Scientist: The surface this nanobody covers is mostly helical, with a short loop alongside, and belongs to a hemerythrin domain-containing protein from Ramlibacter.

Target sequence: MIDVQDDPIDQMEQDHEQMRLLARQWRALGGSPGSAPQRKVLAEQLCTQFTIHARLEEELLDPLSREALGPQALPADTDALRLRARDLIARLLQMRADDPLHDMRVERLCDTIEQHIASQQAGLFPRLRRCGADLALLGRRLRERRRELEAVSEALREEVLVSALA

Starting nanobody, numbered sequentially like the target: QVQLQESGGGLVQPGGSLTLSCAASGYTYPIFAMGWFRQAPGKENEGVAAIGLLIAKTTYADSVKGRFTISRDNAKDTVYLRMNSLKPEDTAIYYCASSKDFSLRFDEFDYWGQGTQVTVSS

Computed backbone of the complex, before any changes:
Amino acid sequence: MIDVQDDPIDQMEQDHEQMRLLARQWRALGGSPGSAPQRKVLAEQLCTQFTIHARLEEELLDPLSREALGPQALPADTDALRLRARDLIARLLQMRADDPLHDMRVERLCDTIEQHIASQQAGLFPRLRRCGADLALLGRRLRERRRELEAVSEALREEVLVSALA
Amino acid sequence: QVQLQESGGGLVQPGGSLTLSCAASGYTYPIFAMGWFRQAPGKENEGVAAIGLLIAKTTYADSVKGRFTISRDNAKDTVYLRMNSLKPEDTAIYYCASSKDFSLRFDEFDYWGQGTQVTVSS
Repeated sequence: MIDVQDDPIDQMEQDHEQMRLLARQWRALGGSPGSAPQRKVLAEQLCTQFTIHARLEEELLDPLSREALGPQALPADTDALRLRARDLIARLLQMRADDPLHDMRVERLCDTIEQHIASQQAGLFPRLRRCGADLALLGRRLRERRRELEAVSEALREEVLVSALA
Repeated sequence: QVQLQESGGGLVQPGGSLTLSCAASGYTYPIFAMGWFRQAPGKENEGVAAIGLLIAKTTYADSVKGRFTISRDNAKDTVYLRMNSLKPEDTAIYYCASSKDFSLRFDEFDYWGQGTQVTVSS
């Protein structure tokens, strides 16, 4: 039995559940001006979590998926959804919490992330579990890389901002 | 930065065998393959064998097919090169290498260890 922290698919699903939790907490605050600072904190946490999550997908899961499952392994909407989420994140990181567009963009980010999660869980993860790759090694690599990305999360946010402004 | 530590080289008679080991550590970026290269005196580097780390596929230079076997033990972050039926022309410094690419093409390997000497001499 592989520890949940060691299983690569369980690690990615834990990210999914954390992002869903942040989205639910954000929605539960409602839109009143009194909770705007708390909504901004939750939105920034969601942005950071997705940025790290997407980087792990791009660096580790996507290359393995293509090698193990073929050149069309990823769900067709993967690139588009991640690009849309990155653009929304870049805009959100520059906005004040009281900007009239802030909450609409957070809601759209939540929806974009949920579409991505559903597509990955339905269209990719079951096939990855059966592809014969060394999942224990992948899990160790994800854990190590996550630790590195968390240590430099501010630089990752800056990279997203620079890319979106270009 | 990955760190690659080779071991197992030495002096052996023609027809003999050796097994080289390469332990990998210090991952700061993903690697997907490891392999072995060699350089004989006065000659250019040549690829010898490569193996995928997540997907266990292999490739070999024509000059070593049937004599050399590459394998991996991911629990130890180690790859091995078992060399049988050694010939004097196998004399070289053998280098472990890693790649960020699943392609096992030798020109895709981008980080190298320090090397270990193999000498095949009667």

Colleague: All the structures and binding changes here are computed, not measured. The binder's CDR2 residues L54 and I55 cover target L64, A68, A133, L137 and L138, and K57 pairs with target E67. CDR3's F102 rests on target P63, L64 and E67, CDR1 meets L60 and R141, and framework N74 and D77 reach D134 and R140.

Scientist: If the binder carried F102W, would it bind more strongly?

Colleague: No, predicted binding falls sharply. Phenylalanine lies against target P63, L64 and E67, whereas the tryptophan variant has no reliable placement. The double ring may be too bulky there.

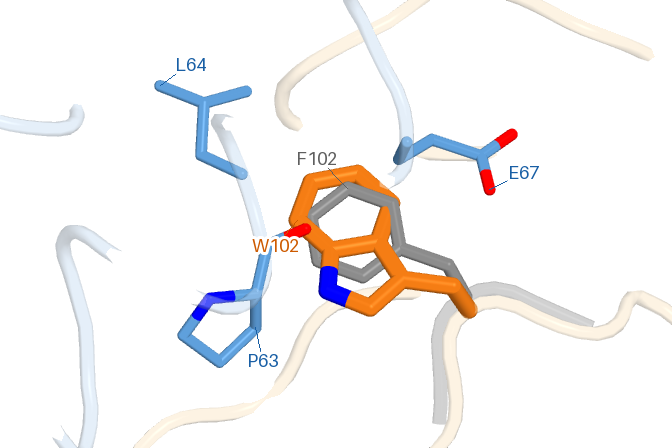
F102W beside target P63, L64 and E67, with the old side chain gray, the new one orange and target residues blue. These views use one predicted model apiece and draw its polar contacts as dashes; some don't hold up in repeat predictions, and the text doesn't count them.

Scientist: Does A56P, in CDR2, reduce binding?

Colleague: No, it increases predicted binding and becomes the working design. Alanine has no steady contact, proline only grazes target G132, and binder Y27 loses its hold on R141. Those contacts don't explain the gain, though proline may stiffen the loop carrying L54 and I55.

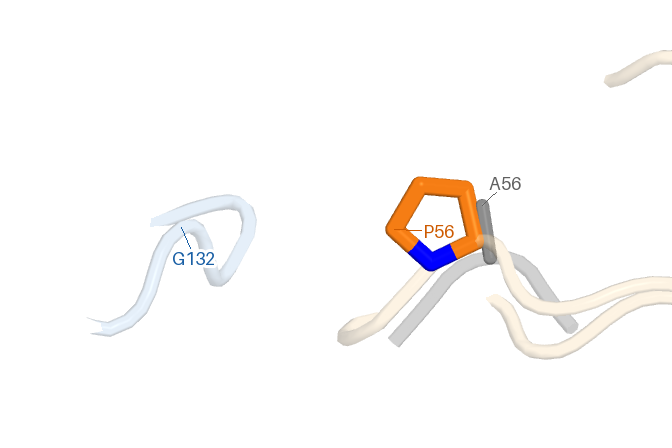
A56P near target G132.

Scientist: Is binding preserved, improved or reduced following D101R in CDR3?

Colleague: Greatly reduced, by prediction. The aspartate has no steady target contact, yet with arginine the complex is uncertain. The contacts offer no explanation; a long, positive side chain might disturb the loop beside F102.

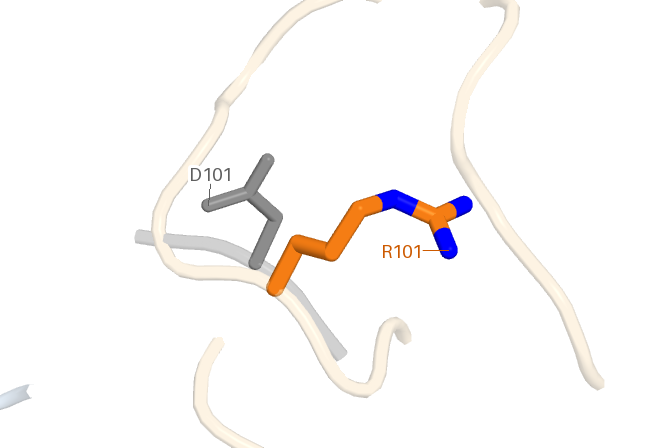
D101R, with no target residue close enough to draw.

Scientist: Would I31P/L54N/I55Q strengthen binding?

Colleague: No, it is expected to weaken badly, and no trustworthy pose emerges. Proline in CDR1 could distort the I31 backbone that bonds to target R141, while the CDR2 substitutions put polar amides against L64, A68 and L137. Any of these could be responsible.

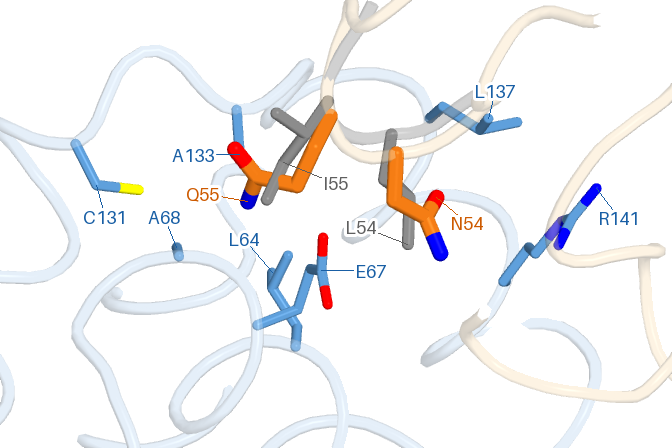
L54N/I55Q laid onto the earlier pose, near target L64, A68 and L137.

Scientist: Does T28Y, in CDR1, weaken it?

Colleague: No, modelled binding holds, and the working design stays. Threonine's backbone bond to target R141 disappears, tyrosine finds no steady partner, and binder I55 leaves A133. Those contacts appear dispensable here.

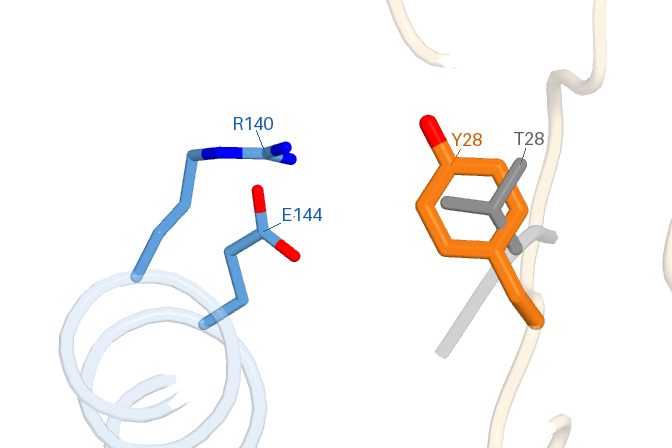
T28Y near target R140 and E144.

Scientist: Is binding preserved, improved or reduced with Y29T/L54W/F102Y?

Colleague: Heavily reduced in the prediction, with no dependable pose. In the working design, CDR1's Y29 bonds to target E59 and touches L60 and R145. The variant shortens it and enlarges both 54 and 102, which sit against target L64. Crowding is plausible, but the effects can't be separated.

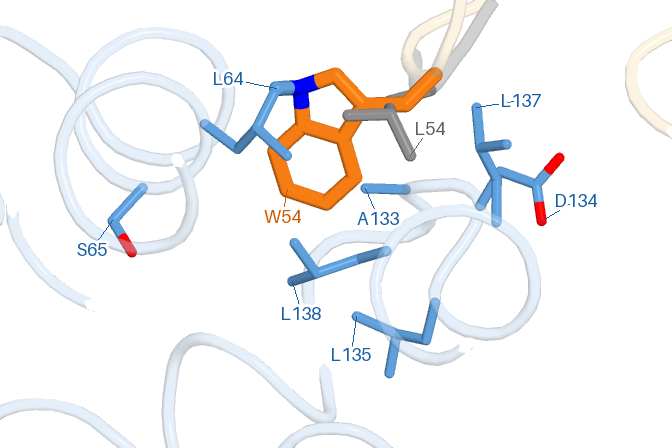
L54W among target L64, D134, L137 and L138.

Scientist: Would Y29F/I31V/L54V give stronger binding?

Colleague: No, computed binding is far weaker. F29 lacks the hydroxyl that reached target E59 and loses steady contact altogether, while V31 only skims R141. V54 keeps the backbone bond to D134 and touches L137, but misses L64 and L138. Valine may be too short for that hydrophobic patch, and binder Y27's return to R141 doesn't compensate.

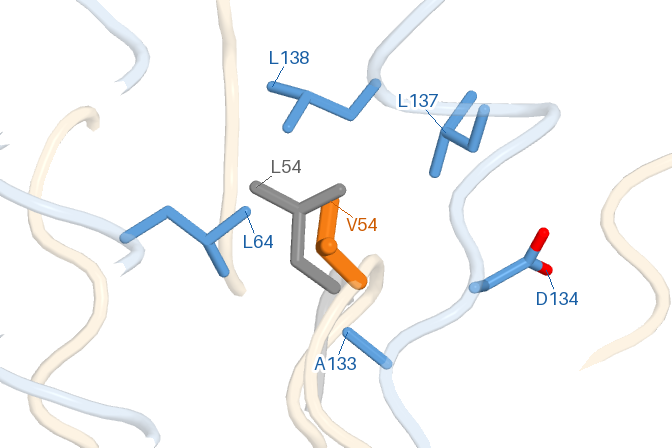
L54V facing target L64, D134, L137 and L138.

Scientist: Does L54F/I55L/D101T/R105A reduce binding?

Colleague: No, it is predicted to stay level, so it isn't kept. F54 and L55 reproduce their predecessors' contacts, suggesting the patch accepts other sizeable hydrophobic side chains. CDR3 positions 101 and 105 have no steady contact before or after. Target R141 loses binder I31 but gains Y27 and D77.

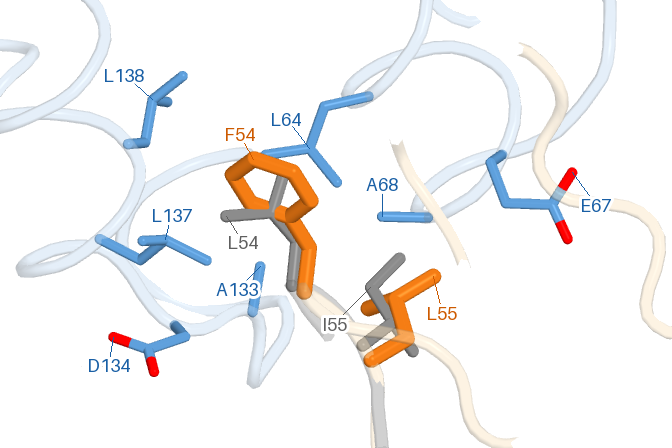
L54F/I55L against target L64, A68, L137 and L138.

Scientist: Is binding preserved, improved or reduced after Y27E/T28I/Y29R/F32W, all in CDR1?

Colleague: Reduced, the prediction says. R29 gives up target E59 and L60 for salt bridges with E144 and E148, and position 32 moves from L60 to R141. E27 has no steady contact, and I28 keeps the backbone bond to R141. Meanwhile binder L54 leaves L137 and L138, and I55 leaves L64. The new charge pairs apparently can't repay the lost hydrophobic packing.

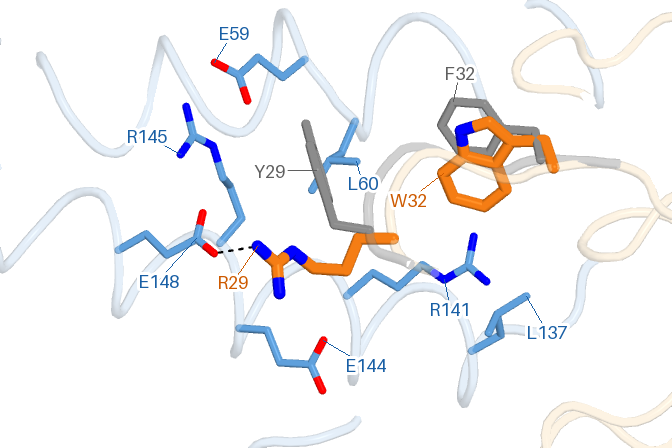
Y29R/F32W near target L60, R141, E144 and E148.

Scientist: With L53W in CDR2, would binding get stronger?

Colleague: No, the predicted loss is large. Leucine only brushes target D134, L137 and R141, and with tryptophan the binder can't be placed with confidence. Light contact evidently need not mean spare room.

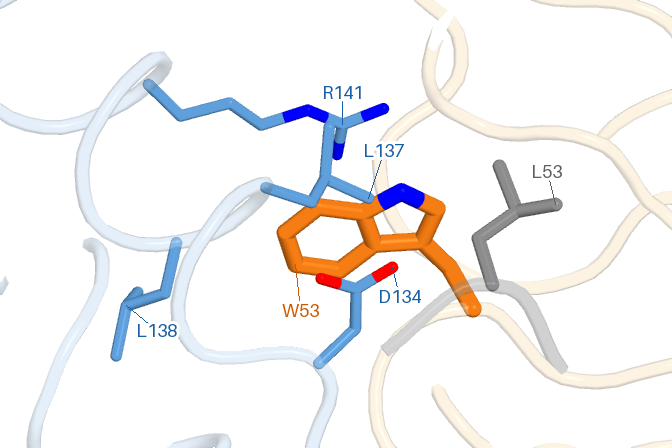
L53W laid onto the earlier pose, beside target D134, L137 and R141.

Scientist: Does T28Y/F32K/I55L/E108G reduce binding?

Colleague: No, modelled binding increases, and this is now the working design. Y28 trades its backbone bond for a light touch on target R141, and K32 leaves L60 to graze P63. L55 keeps isoleucine's contacts, and CDR3's 108 stays off the interface. Binder Y29 gains packing on R141 and a hydrogen bond to R145, which may help, although L54 loses L64. No single substitution can take the credit.

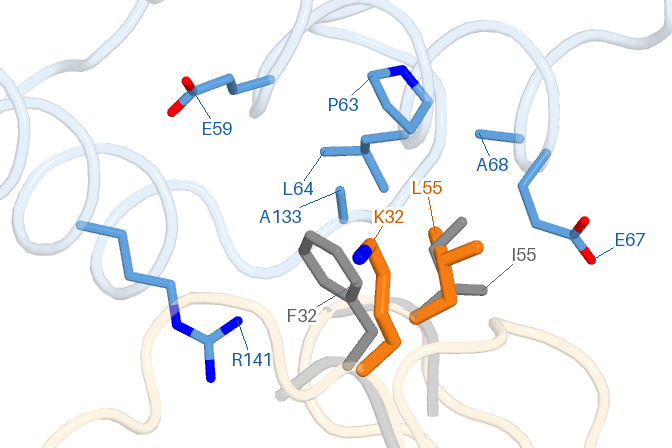
I55L/F32K near target P63, L64, E67 and A68.

Scientist: Is binding preserved, improved or reduced following Y28R/P30M/I31V/P56L?

Colleague: Much reduced, as computed. R28 gains a salt bridge to target E144 and a backbone bond to R141, and V31 keeps its own. But M30 and L56 lose the prolines' light contacts, the binder shifts, and its Y29 loses bonds to E59 and R141. Removing both prolines may loosen the loops.

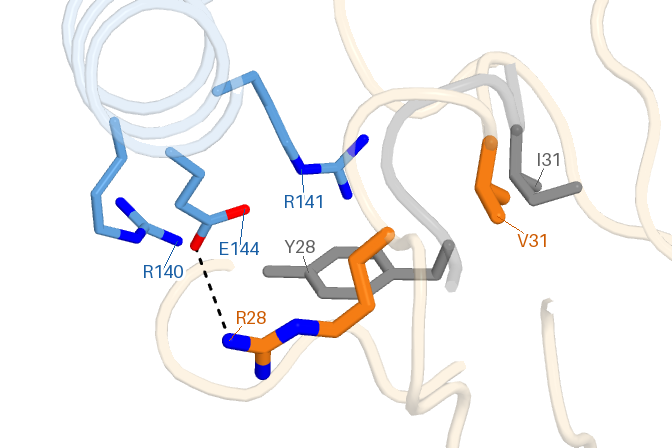
Y28R/I31V beside target R140, R141 and E144.

Scientist: Would L53F make it bind more tightly?

Colleague: No, it is predicted to bind far more weakly. The ring settles on target L137, but binder N74 loses that same residue and Y29 loses its bond to R145. Together with L53W, this suggests an aromatic here displaces useful neighbours.

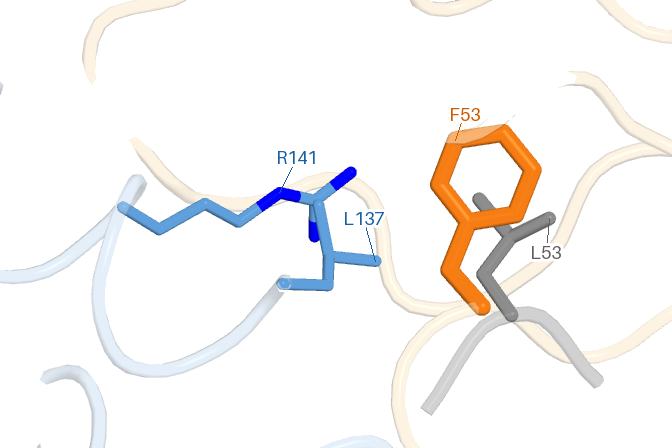
L53F near target L137 and R141.

Scientist: Does Y29G reduce binding?

Colleague: No, expected binding holds, and the working design is unchanged. Tyrosine's bonds to target E59 and R145 and all its packing vanish, leaving the backbone bond to R141. So the side chain seems to contribute little overall, which weakens the case for those contacts explaining the earlier gain.

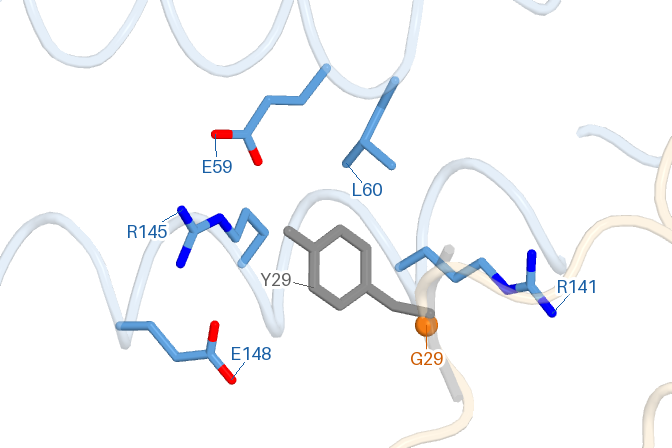
Y29G near target E59, L60, R141 and R145.

Scientist: Is binding preserved, improved or reduced with I31V/L53F/L54Y?

Colleague: Steeply reduced in the prediction. Y54 adds target L60, L64 and R141 to leucine's contacts, but F53 only brushes D134 and L137, and binder positions 29 and 31 lose their backbone bonds to R141. L53F is damaging alone, so it is the likeliest cause.

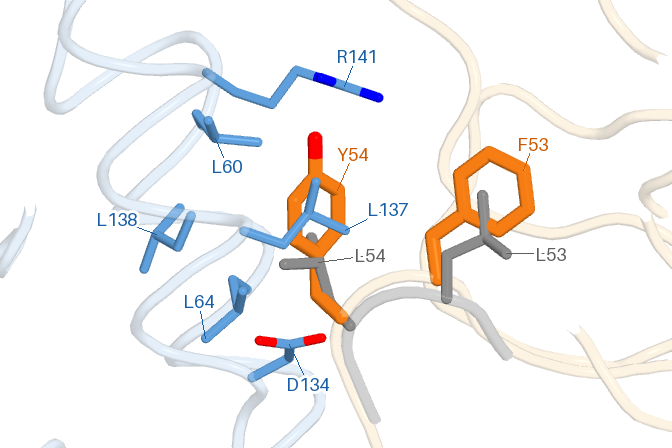
L54Y/L53F among target L60, L64, L137 and R141.

Scientist: If it carried Y28M/Y29V/L54Y, would binding strengthen?

Colleague: Yes, predicted binding strengthens, making this the working design. Y54 regains target L64 while keeping L137, L138 and the backbone bond to D134. M28 lies along R141 and bonds to it through the backbone; V29 drops tyrosine's hydrogen bonds and sits against L60 and E144. Binder Y27 now bonds to E148 and D77 pairs with R141, though I31 loses R141 and N74 loses L137. Fuller hydrophobic coverage may help, but no substitution is isolated.

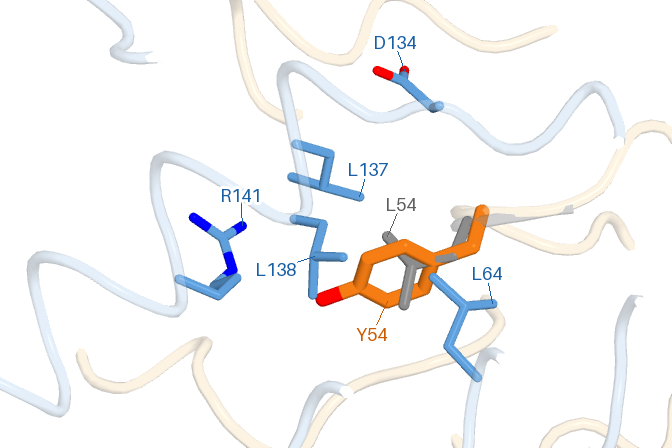
L54Y against target L64, D134, L137 and L138.

Scientist: Does Y27N/M28Q/Y54H/P56S reduce binding?

Colleague: Yes, drastically by prediction, leaving the pose unresolved. Smaller or more polar residues replace those lying on target E148, R141 and the leucine patch, and the helpful proline goes too. Lost packing and a looser CDR2 could both contribute.

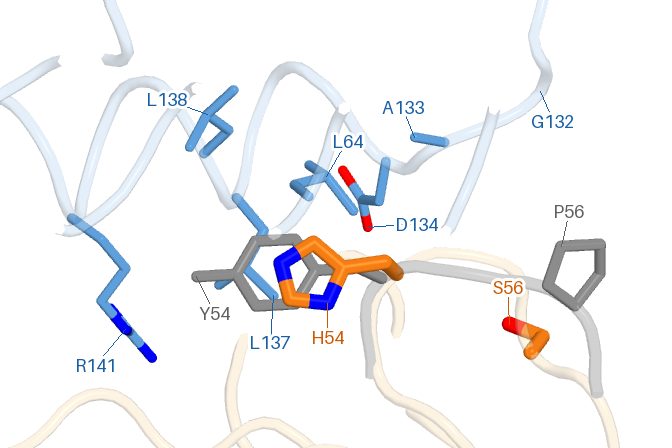
Y54H/P56S laid onto the earlier pose, near target L64, G132, L137 and L138.

Scientist: Is binding preserved, improved or reduced following F102H?

Colleague: Preserved, as modelled, so F102 stays. Histidine keeps the contacts with target P63, L64 and E67 and adds a hydrogen bond to L64's backbone, without clear benefit. Given the tryptophan result, a compact ring seems to be what fits.

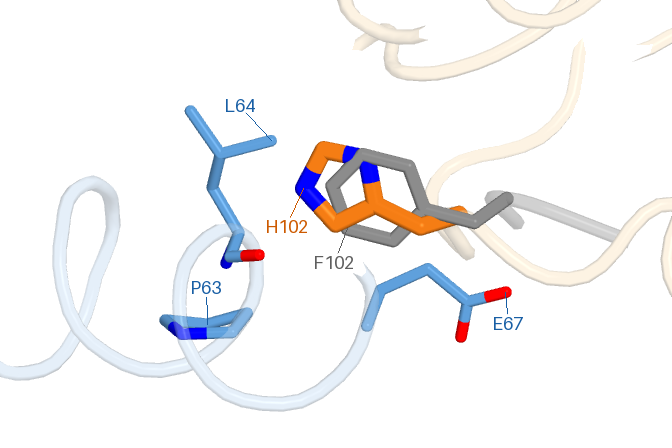
F102H against target P63, L64 and E67.

Scientist: Which design is best overall?

Colleague: The one carrying T28M/Y29V/F32K/L54Y/I55L/A56P/E108G. Its modelled interface is confident, and its predicted binding is far better than the starting nanobody's.

Final sequence: QVQLQESGGGLVQPGGSLTLSCAASGYMVPIKAMGWFRQAPGKENEGVAAIGLYLPKTTYADSVKGRFTISRDNAKDTVYLRMNSLKPEDTAIYYCASSKDFSLRFDGFDYWGQGTQVTVSS

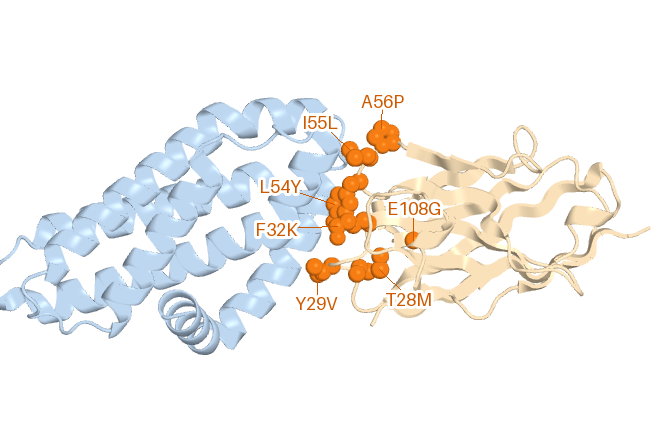
The final complex, with the target pale blue, the binder pale orange and side chains that differ from the start as orange spheres.

Scientist: So what does this target want from a binder?

Colleague: The predictions favor hydrophobic cover for target L64, A68, L137 and L138. That means leucine, phenylalanine or tyrosine at binder 54, backbone-bonded to D134, and leucine or isoleucine at 55, followed by proline at 56. Binder 102 suits a compact ring, phenylalanine or histidine.

Around that core, binder K57 pairs with target E67, N74 bonds to D134, and D77 pairs with R140 and R141, though none of these is varied. CDR1 is more adaptable: the best design places M28 on target R141, V29 on L60 and Y27 on E148.

The predictions argue against aromatics at binder 53, tryptophan at 102 and arginine at 101. Less certainly, since they come only in combinations, they disfavor small or strongly polar residues at 54, tryptophan there, and salt bridges at the rim gained at the expense of the core packing or the pose.